# Designing a minibinder against CopR

The target was the transcriptional activator protein CopR from Bacteroidota, or possibly one domain of it.

Target sequence: MILIVDDKPENIFSLDKTLQAKGFRTDSALSGEEALKKCLKNEYALIILDVQMPEMDGYEVAEFLSSSKKTKDIPIIFLPPRQKLTGSFPNLLTLTVWRA

Starting minibinder, 94 residues: SNISIKEIAFIVNAINAVEAFDDDKEFDKFFEEVEKEAKKLKAEALELALDYVEAKMKLYSKDEKRPLRRLDRLKKMFKKAKKKAEKEEAAANN

This is the structural model for those sequences.
Amino acid sequence: MILIVDDKPENIFSLDKTLQAKGFRTDSALSGEEALKKCLKNEYALIILDVQMPEMDGYEVAEFLSSSKKTKDIPIIFLPPRQKLTGSFPNLLTLTVWRA
Amino acid sequence: SNISIKEIAFIVNAINAVEAFDDDKEFDKFFEEVEKEAKKLKAEALELALDYVEAKMKLYSKDEKRPLRRLDRLKKMFKKAKKKAEKEEAAANN
């Protein structure tokens, strides 16, 4: 199941619809706090995480997830990908992973 | 669907990178790497990429020219790659 975290419903809807049309199970969260609560209850294969959110931004969410045994190994994609965070572009196929 | 998590991650990263570069030369280098890797994708993954590019374009106003131009470049490249992949897959089934 893929978790999509974004405070803007239209961003979630566009990606949800696209993934679901291909048979993927998706879940969504409108805030960083909601995302963390859902990660306590569910298991995800990928988290797609918007950076710019009010209250708790995507980097804060990723930091919390990296501190827990249940969630530290879940691949995280940040949106938009930042040039500094992606580093070398030859590694584009490598999932963006929060540093352990 | 036979699309892997890695393929989804690649597609999502590529499409959302249209806002990640202030410098067009840096985006051009990134685009070259995306094009190189997109040639390895199957038609089903490229169909997902095209569907998502089009959905993403609808979130921008027509005045947001840079991200829309970058999305249009990705769309054309994914279309070309999908056409090629479909021909190769059809040939493999014969």

The site on the target combined a helix (S14, L15, T18, L19, K22), hydrophobic strand residues (L46, I48, I77) and loops bearing F24, L79, L92 and L93. Each candidate was made by mutating the parent, meaning the best design up to that point. All structures and effects on binding were computed from predicted interfaces, and none was measured.

## 1. Candidate V12L

V12, in the binder's first helix, rested against target I48. The predicted affinity conferred by V12L exceeded that of the parent, and the mutation was kept. Leucine reached target L15 and L79 as well as I48. In this background, its extra reach probably outweighed the contacts lost by binder I5, I8 and A9.

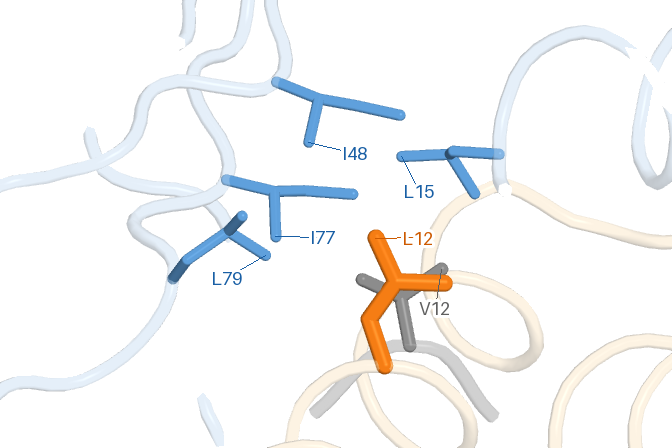
V12L, with the old side chain gray, the new one orange, and target L15, I48, I77 and L79 blue. Only one of the repeated predictions is pictured each time, with dashes for its possible hydrogen bonds; the description keeps to bonds found in a majority of the models.

## 2. Candidate L48M

L48, in the binder's third helix, lay against target T18 and K22. With L48M, predicted affinity improved, giving a new parent. Methionine added target L19, while binder F30 and V34 picked up target L93. A flexible, unbranched chain may have fitted the target helix more closely.

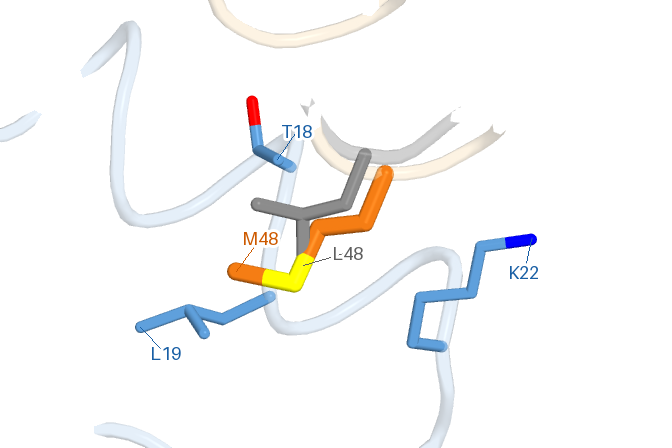
L48M beside target T18, L19 and K22.

## 3. Candidate K6H, N16Y, V34S, M48E

Binder K6 had no steady partner, N16 touched target P80, V34 touched target L93, and M48 covered target T18, L19 and K22. For binding, these mutations were predicted to be severely detrimental. The binder could not be placed reliably. Putting a charge beside target L19 was one plausible cost, but no mutation was isolated.

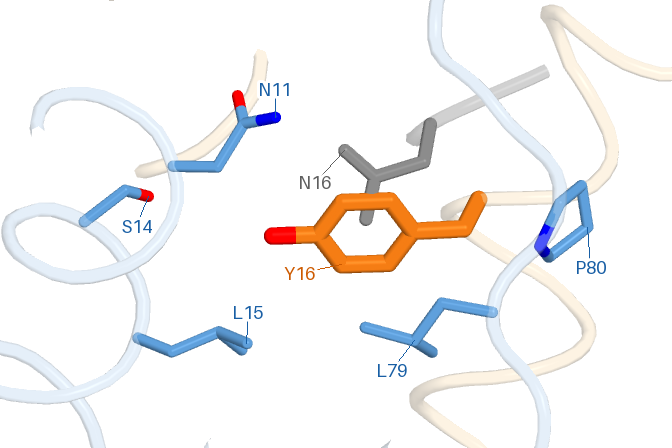
N16Y with target N11, S14, L15, L79 and P80.

## 4. Candidate N16M

N16 sat late in the binder's first helix, against target P80. The N16M variant was predicted to be a far weaker binder than the parent. Methionine met target L79 instead, and binder A20 lost its packing against target L85. The longer side chain may have displaced the adjoining binder loop.

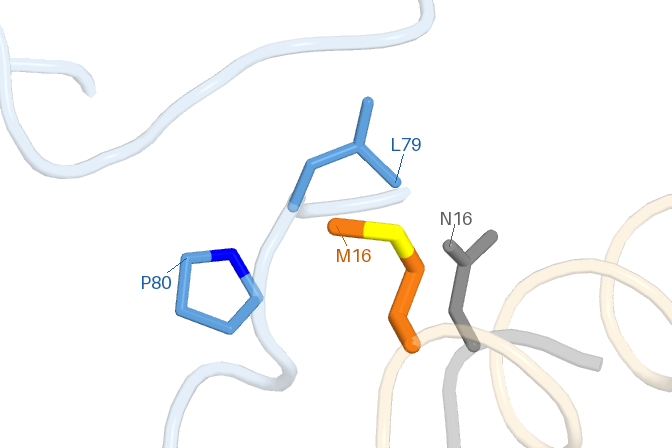
N16M beside target L79 and P80.

## 5. Candidate N16F, A20F

Binder N16 touched target P80, while loop residue A20 lay against target L85, their backbones hydrogen-bonded. With both mutations, the complex was expected to form far less readily. F16 contacted target L79 and P80, and F20 met target P81, L85 and F89. However, the backbone bond disappeared and binder F21 lost target L85, suggesting that the added bulk disturbed the pairing of the loops.

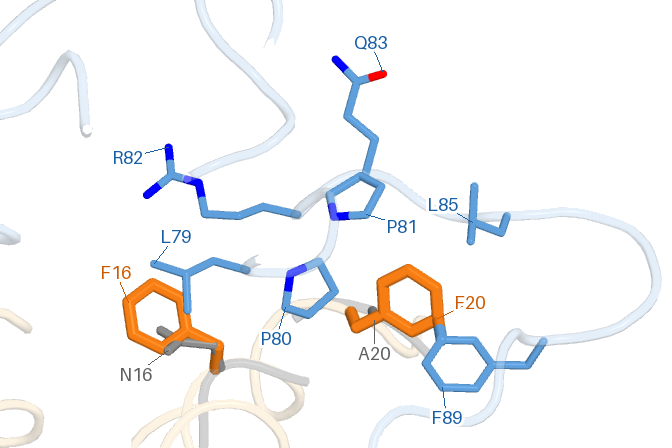
N16F and A20F among target L79, P80, P81, L85 and F89.

## 6. Candidate A20S

Here binder A20, the backbone partner of target L85, was changed alone. The computed affinity conferred by A20S roughly equalled that of the parent, which stayed in place. Serine still touched L85 but hydrogen-bonded to the backbone of target P81 instead, perhaps an even exchange.

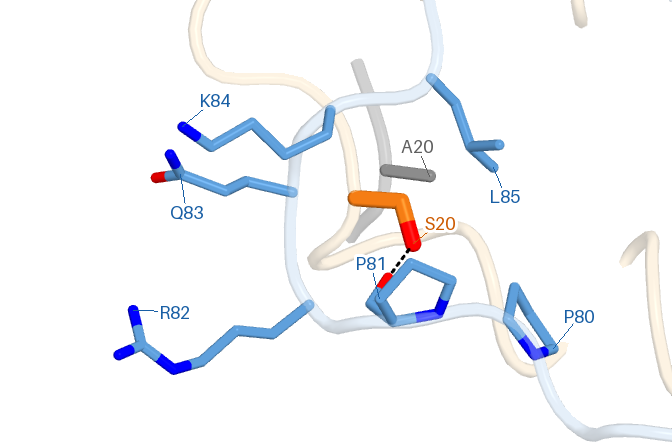
A20S beside the target loop from P80 to L85.

## 7. Candidate A20S, E26D, E47D, D51N

Binder A20 paired with target L85, E26 hydrogen-bonded to the backbone of target G87, E47 formed a salt bridge with target K22, and D51 grazed target T18. With these mutations, predicted affinity improved over the parent, and all four were carried forward.

S20 now bonded to the backbones of both target P81 and L85. D47 kept the salt bridge, binder E44 also reached K22, and D26 and N51 made only light contact. Firmer anchoring of the loop may have helped, but A20S alone had been neutral, so the gain belonged to the set.

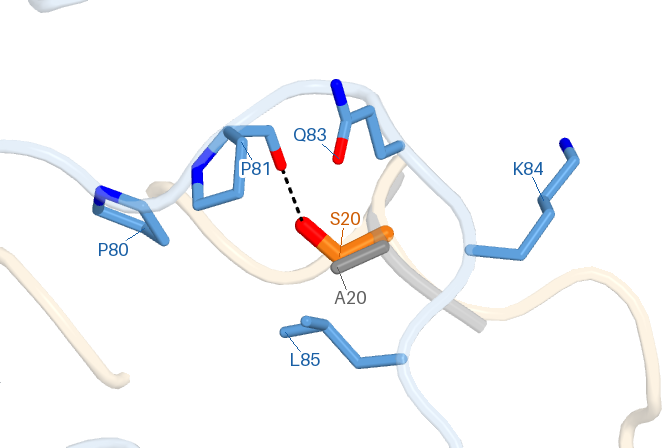
A20S with target P80, P81, Q83, K84 and L85.

## 8. Candidate S1N, L12F

The binder's terminal S1 touched target F24, and L12 nestled among target L15, I48 and L79. For modelled binding, this pair was strongly detrimental. N1 hydrogen-bonded to the backbone of target K22. F12 left target L79 for T18 and L19, while binder M48 lost L19, so the ring may have crowded out the methionine.

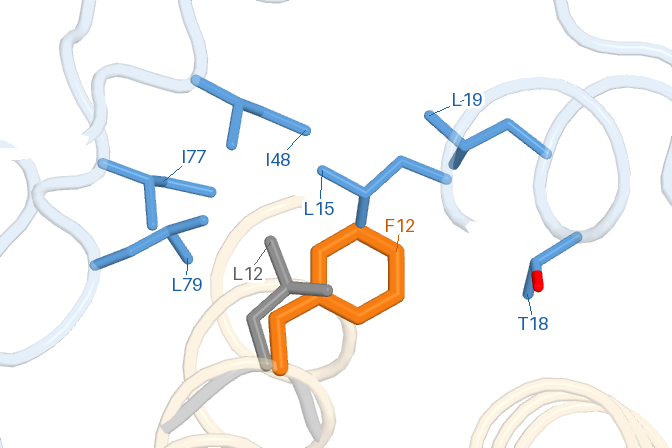
L12F among target L15, T18, L19, I48 and L79.

## 9. Candidate N13I

N13, in the binder's first helix, only brushed target I77, F78, P80 and L92. The N13I variant was predicted to bind about as effectively as the parent and was not kept. Isoleucine settled against target P80, L92 and T96, but the closer packing brought no evident benefit.

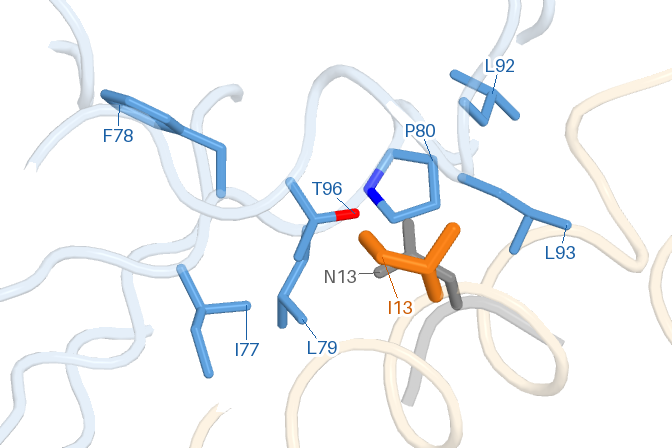
N13I near target I77, P80, L92 and T96.

## 10. Candidate I8Y

I8, also in the first helix, contacted target F24 and I77. After I8Y, the complex was expected to form much less readily. No dependable bound structure emerged. Tyrosine's large ring and polar hydroxyl probably suited this hydrophobic patch poorly.

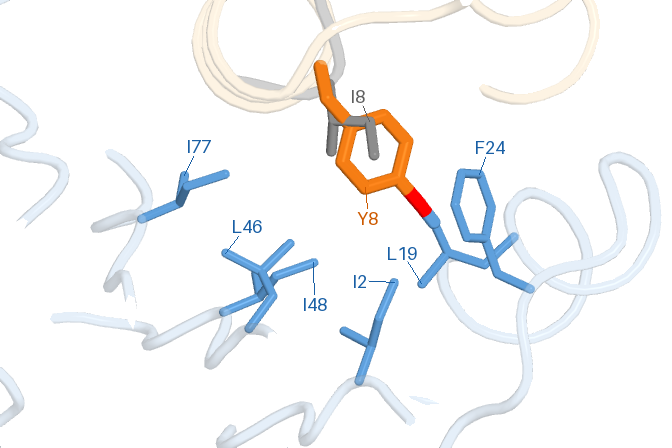
I8Y with target L19, F24, L46 and I77.

## 11. Candidate N13I, D63K

Binder N13 lightly touched the target around P80 and L92, while loop residue D63 had no lasting contact. The predicted affinity conferred by the pair about matched that of the parent, and neither mutation was adopted. I13 met target F89, L92, L93 and T96. K63 found no steady partner, which may explain why reversing the charge seemed to matter little.

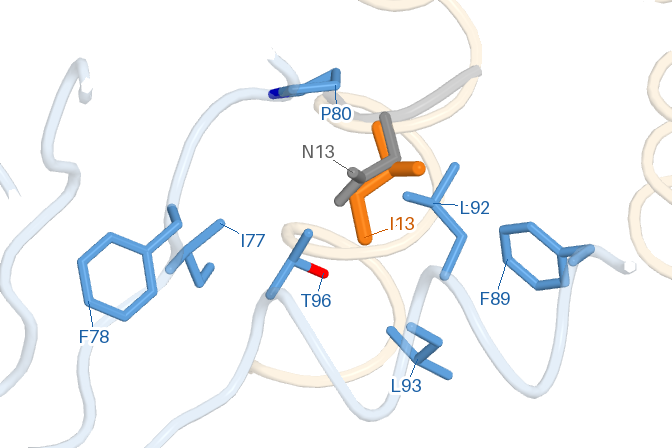
N13I near target F89, L92, L93 and T96.

## 12. Candidate S20Y, E44Q

Binder S20 hydrogen-bonded to target P81 and L85, and E44 leaned on target K22. With these mutations, predicted affinity diminished versus the parent. Y20 lay along target P80, P81 and R82 but lost both hydrogen bonds, and Q44 scarcely reached K22. Either loss could have contributed.

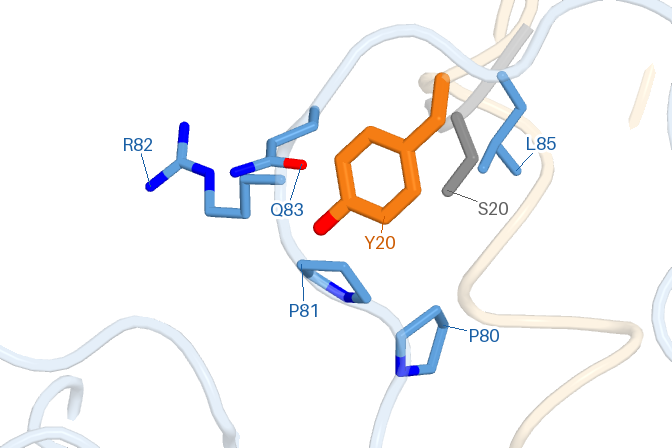
S20Y beside target P80, P81, R82 and L85.

## 13. Candidate L12P

Binder L12 faced target L15, I48 and L79 from within the first helix. For binding, L12P was computed to be highly detrimental. The bound arrangement became uncertain. Proline lacks the amide hydrogen that a helix needs, so it probably distorted this segment.

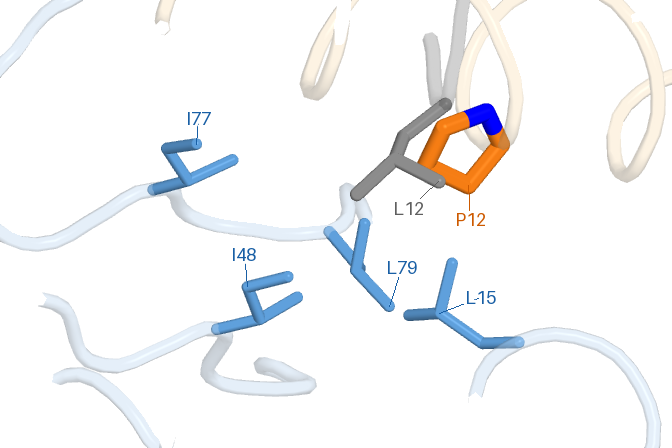
L12P facing target L15, I48, I77 and L79.

## 14. Candidate F10I, L12V

Binder F10 had no steady target contact in this parent, whereas L12 engaged target L15, I48 and L79. The double variant was predicted to be a stronger binder and became the parent.

I10 only grazed target L93, and the restored V12 touched its partners lightly. Nearby, binder I8 gained target L46, A9 gained target L95, and N13 hydrogen-bonded to the backbone of target L92. The helix may have seated better as a whole. Leucine had been favored earlier, so the best size at position 12 may depend on its neighbors, or F10I may have supplied the gain.

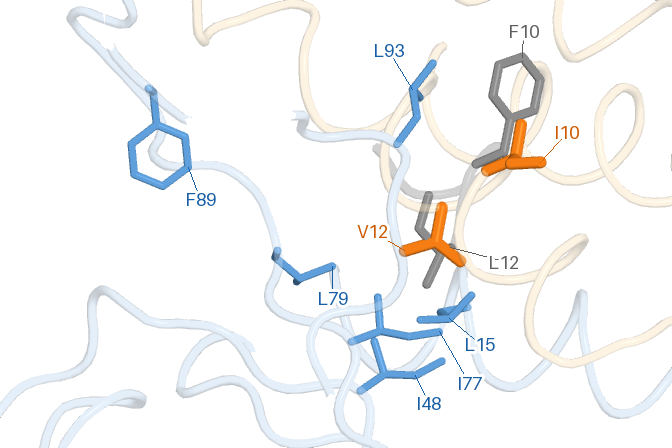
F10I and L12V with target L15, I48, L79, F89 and L93.

## 15. Candidate I3M, I8S, E19V, F21M

Binder I3 touched target K22 and F24, and I8 touched target F24 and L46. In the binder loop, E19 met target R82, and F21 met target L85 and L92. After these mutations, the complex was expected to form far less readily. The binder had no convincing position on the target. Losing hydrophobic bulk at position 8 was a possible cause, though the other changes could have shared the blame.

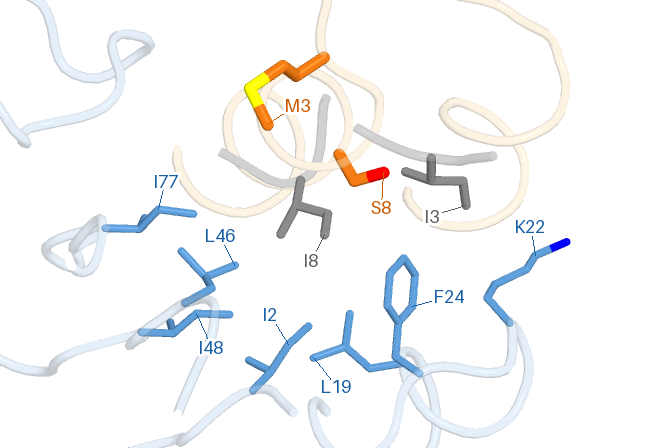
I8S and I3M, laid onto the parent's pose, near target K22, F24 and L46.

## 16. Candidate I8F, V12L, N13H, N51A

Binder I8 contacted target F24 and L46, and N13 bonded to target L92. Binder V12 skimmed target L15, I48 and L79, as N51 did target T18 and K22. The predicted affinity conferred by this set trailed that of the parent.

F8 added target L19, L12 packed more fully, and H13 moved the hydrogen bond to target F78. Yet binder I3, I5 and A9 lost contacts, suggesting that the larger side chains together shifted the start of the helix.

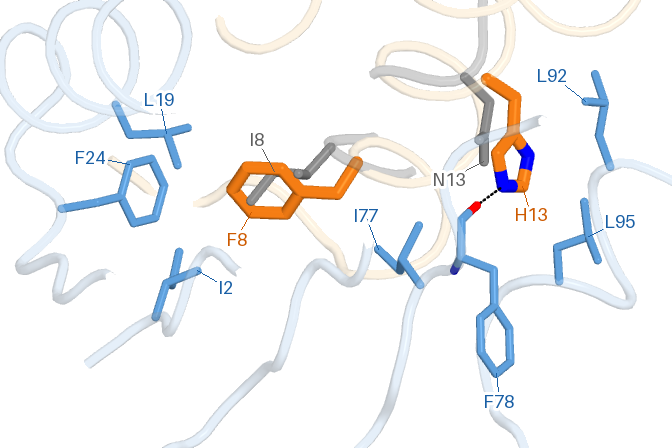
I8F and N13H with target L19, F24, F78 and L92.

## 17. Candidate E33N, N51L

E33, in the binder's second helix, grazed target L93, while N51 brushed target T18 and K22. Predicted affinity was essentially retained, and the parent stayed unchanged. N33 also approached target F89, and L51 target A21. All these contacts remained faint, consistent with peripheral positions.

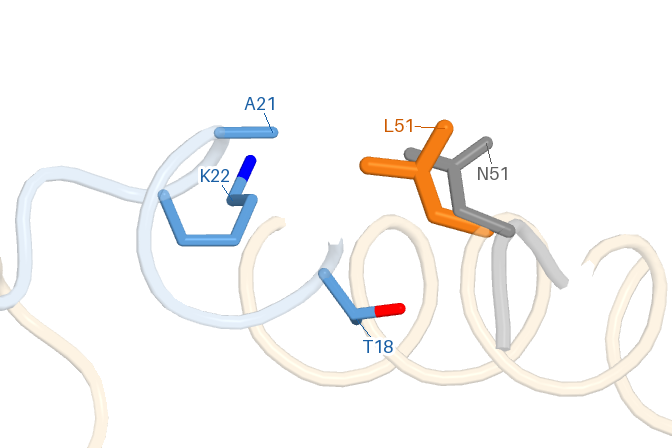
N51L beside target T18, A21 and K22.

## 18. Candidate N13I, A55T

Binder N13 hydrogen-bonded to target L92, and A55, in the third helix, rested on target S14. For predicted binding, the pair was about neutral and was not kept. I13 gave up the bond and packed against target I77 and P80, while T55 gained a hydrogen bond to S14. Gains and losses may have cancelled.

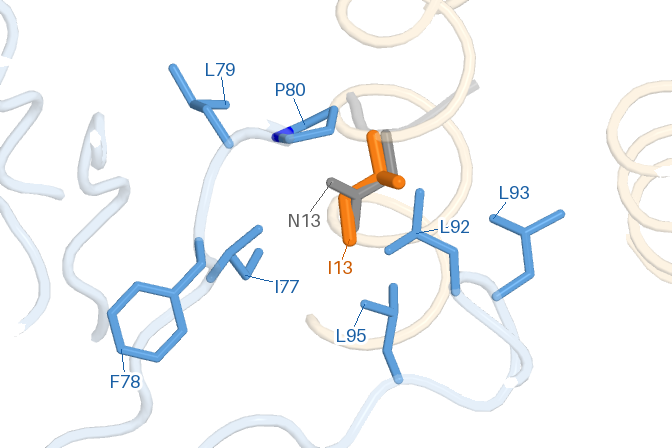
N13I near target I77, P80, L92 and L95.

## What the target wanted from a binder

Candidate 14 was the best design, with predicted binding far better than that of the start. It carried F10I, A20S, E26D, E47D, L48M and D51N, with position 12 back at valine.

Final sequence: SNISIKEIAIIVNAINAVESFDDDKDFDKFFEEVEKEAKKLKAEALDMALNYVEAKMKLYSKDEKRPLRRLDRLKKMFKKAKKKAEKEEAAANN

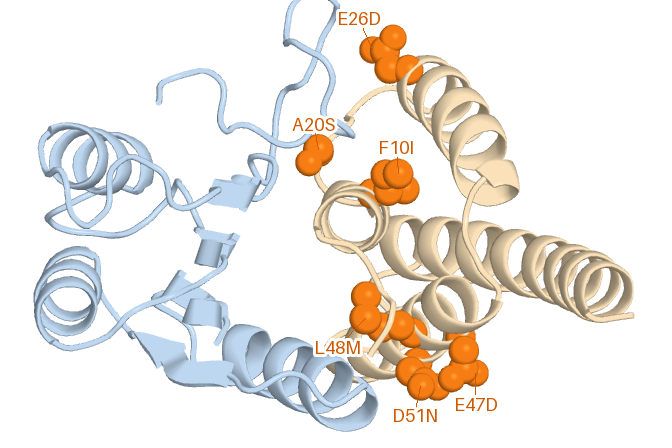
The final complex, with the target pale blue, the binder pale orange, and side chains that differ from the start as orange spheres.

The predictions favored modest aliphatic side chains along the binder's first helix: I5, I8 and A9 against target F24, L46, I77 and L95, and valine or leucine at position 12. On the third helix, they favored flexible M48 across target T18, L19 and K22. Every parent also had an acidic residue at 47 for target K22 and an aromatic Y52 on that helix.

Toward the target's P80 to L85 loop, the predictions favored asparagine at binder position 16 and a small residue at 20 that allowed backbone hydrogen bonds. Binder positions 13, 33, 51, 55 and 63 appeared tolerant of the changes in the neutral candidates.

The clearest things to avoid were tyrosine at 8, proline at 12 and methionine at 16. Aromatic rings at 12, 16 or 20, serine or phenylalanine at 8, and a charge at 48 were also disfavored, though only in combinations. Added bulk often made new local contacts while costing others nearby.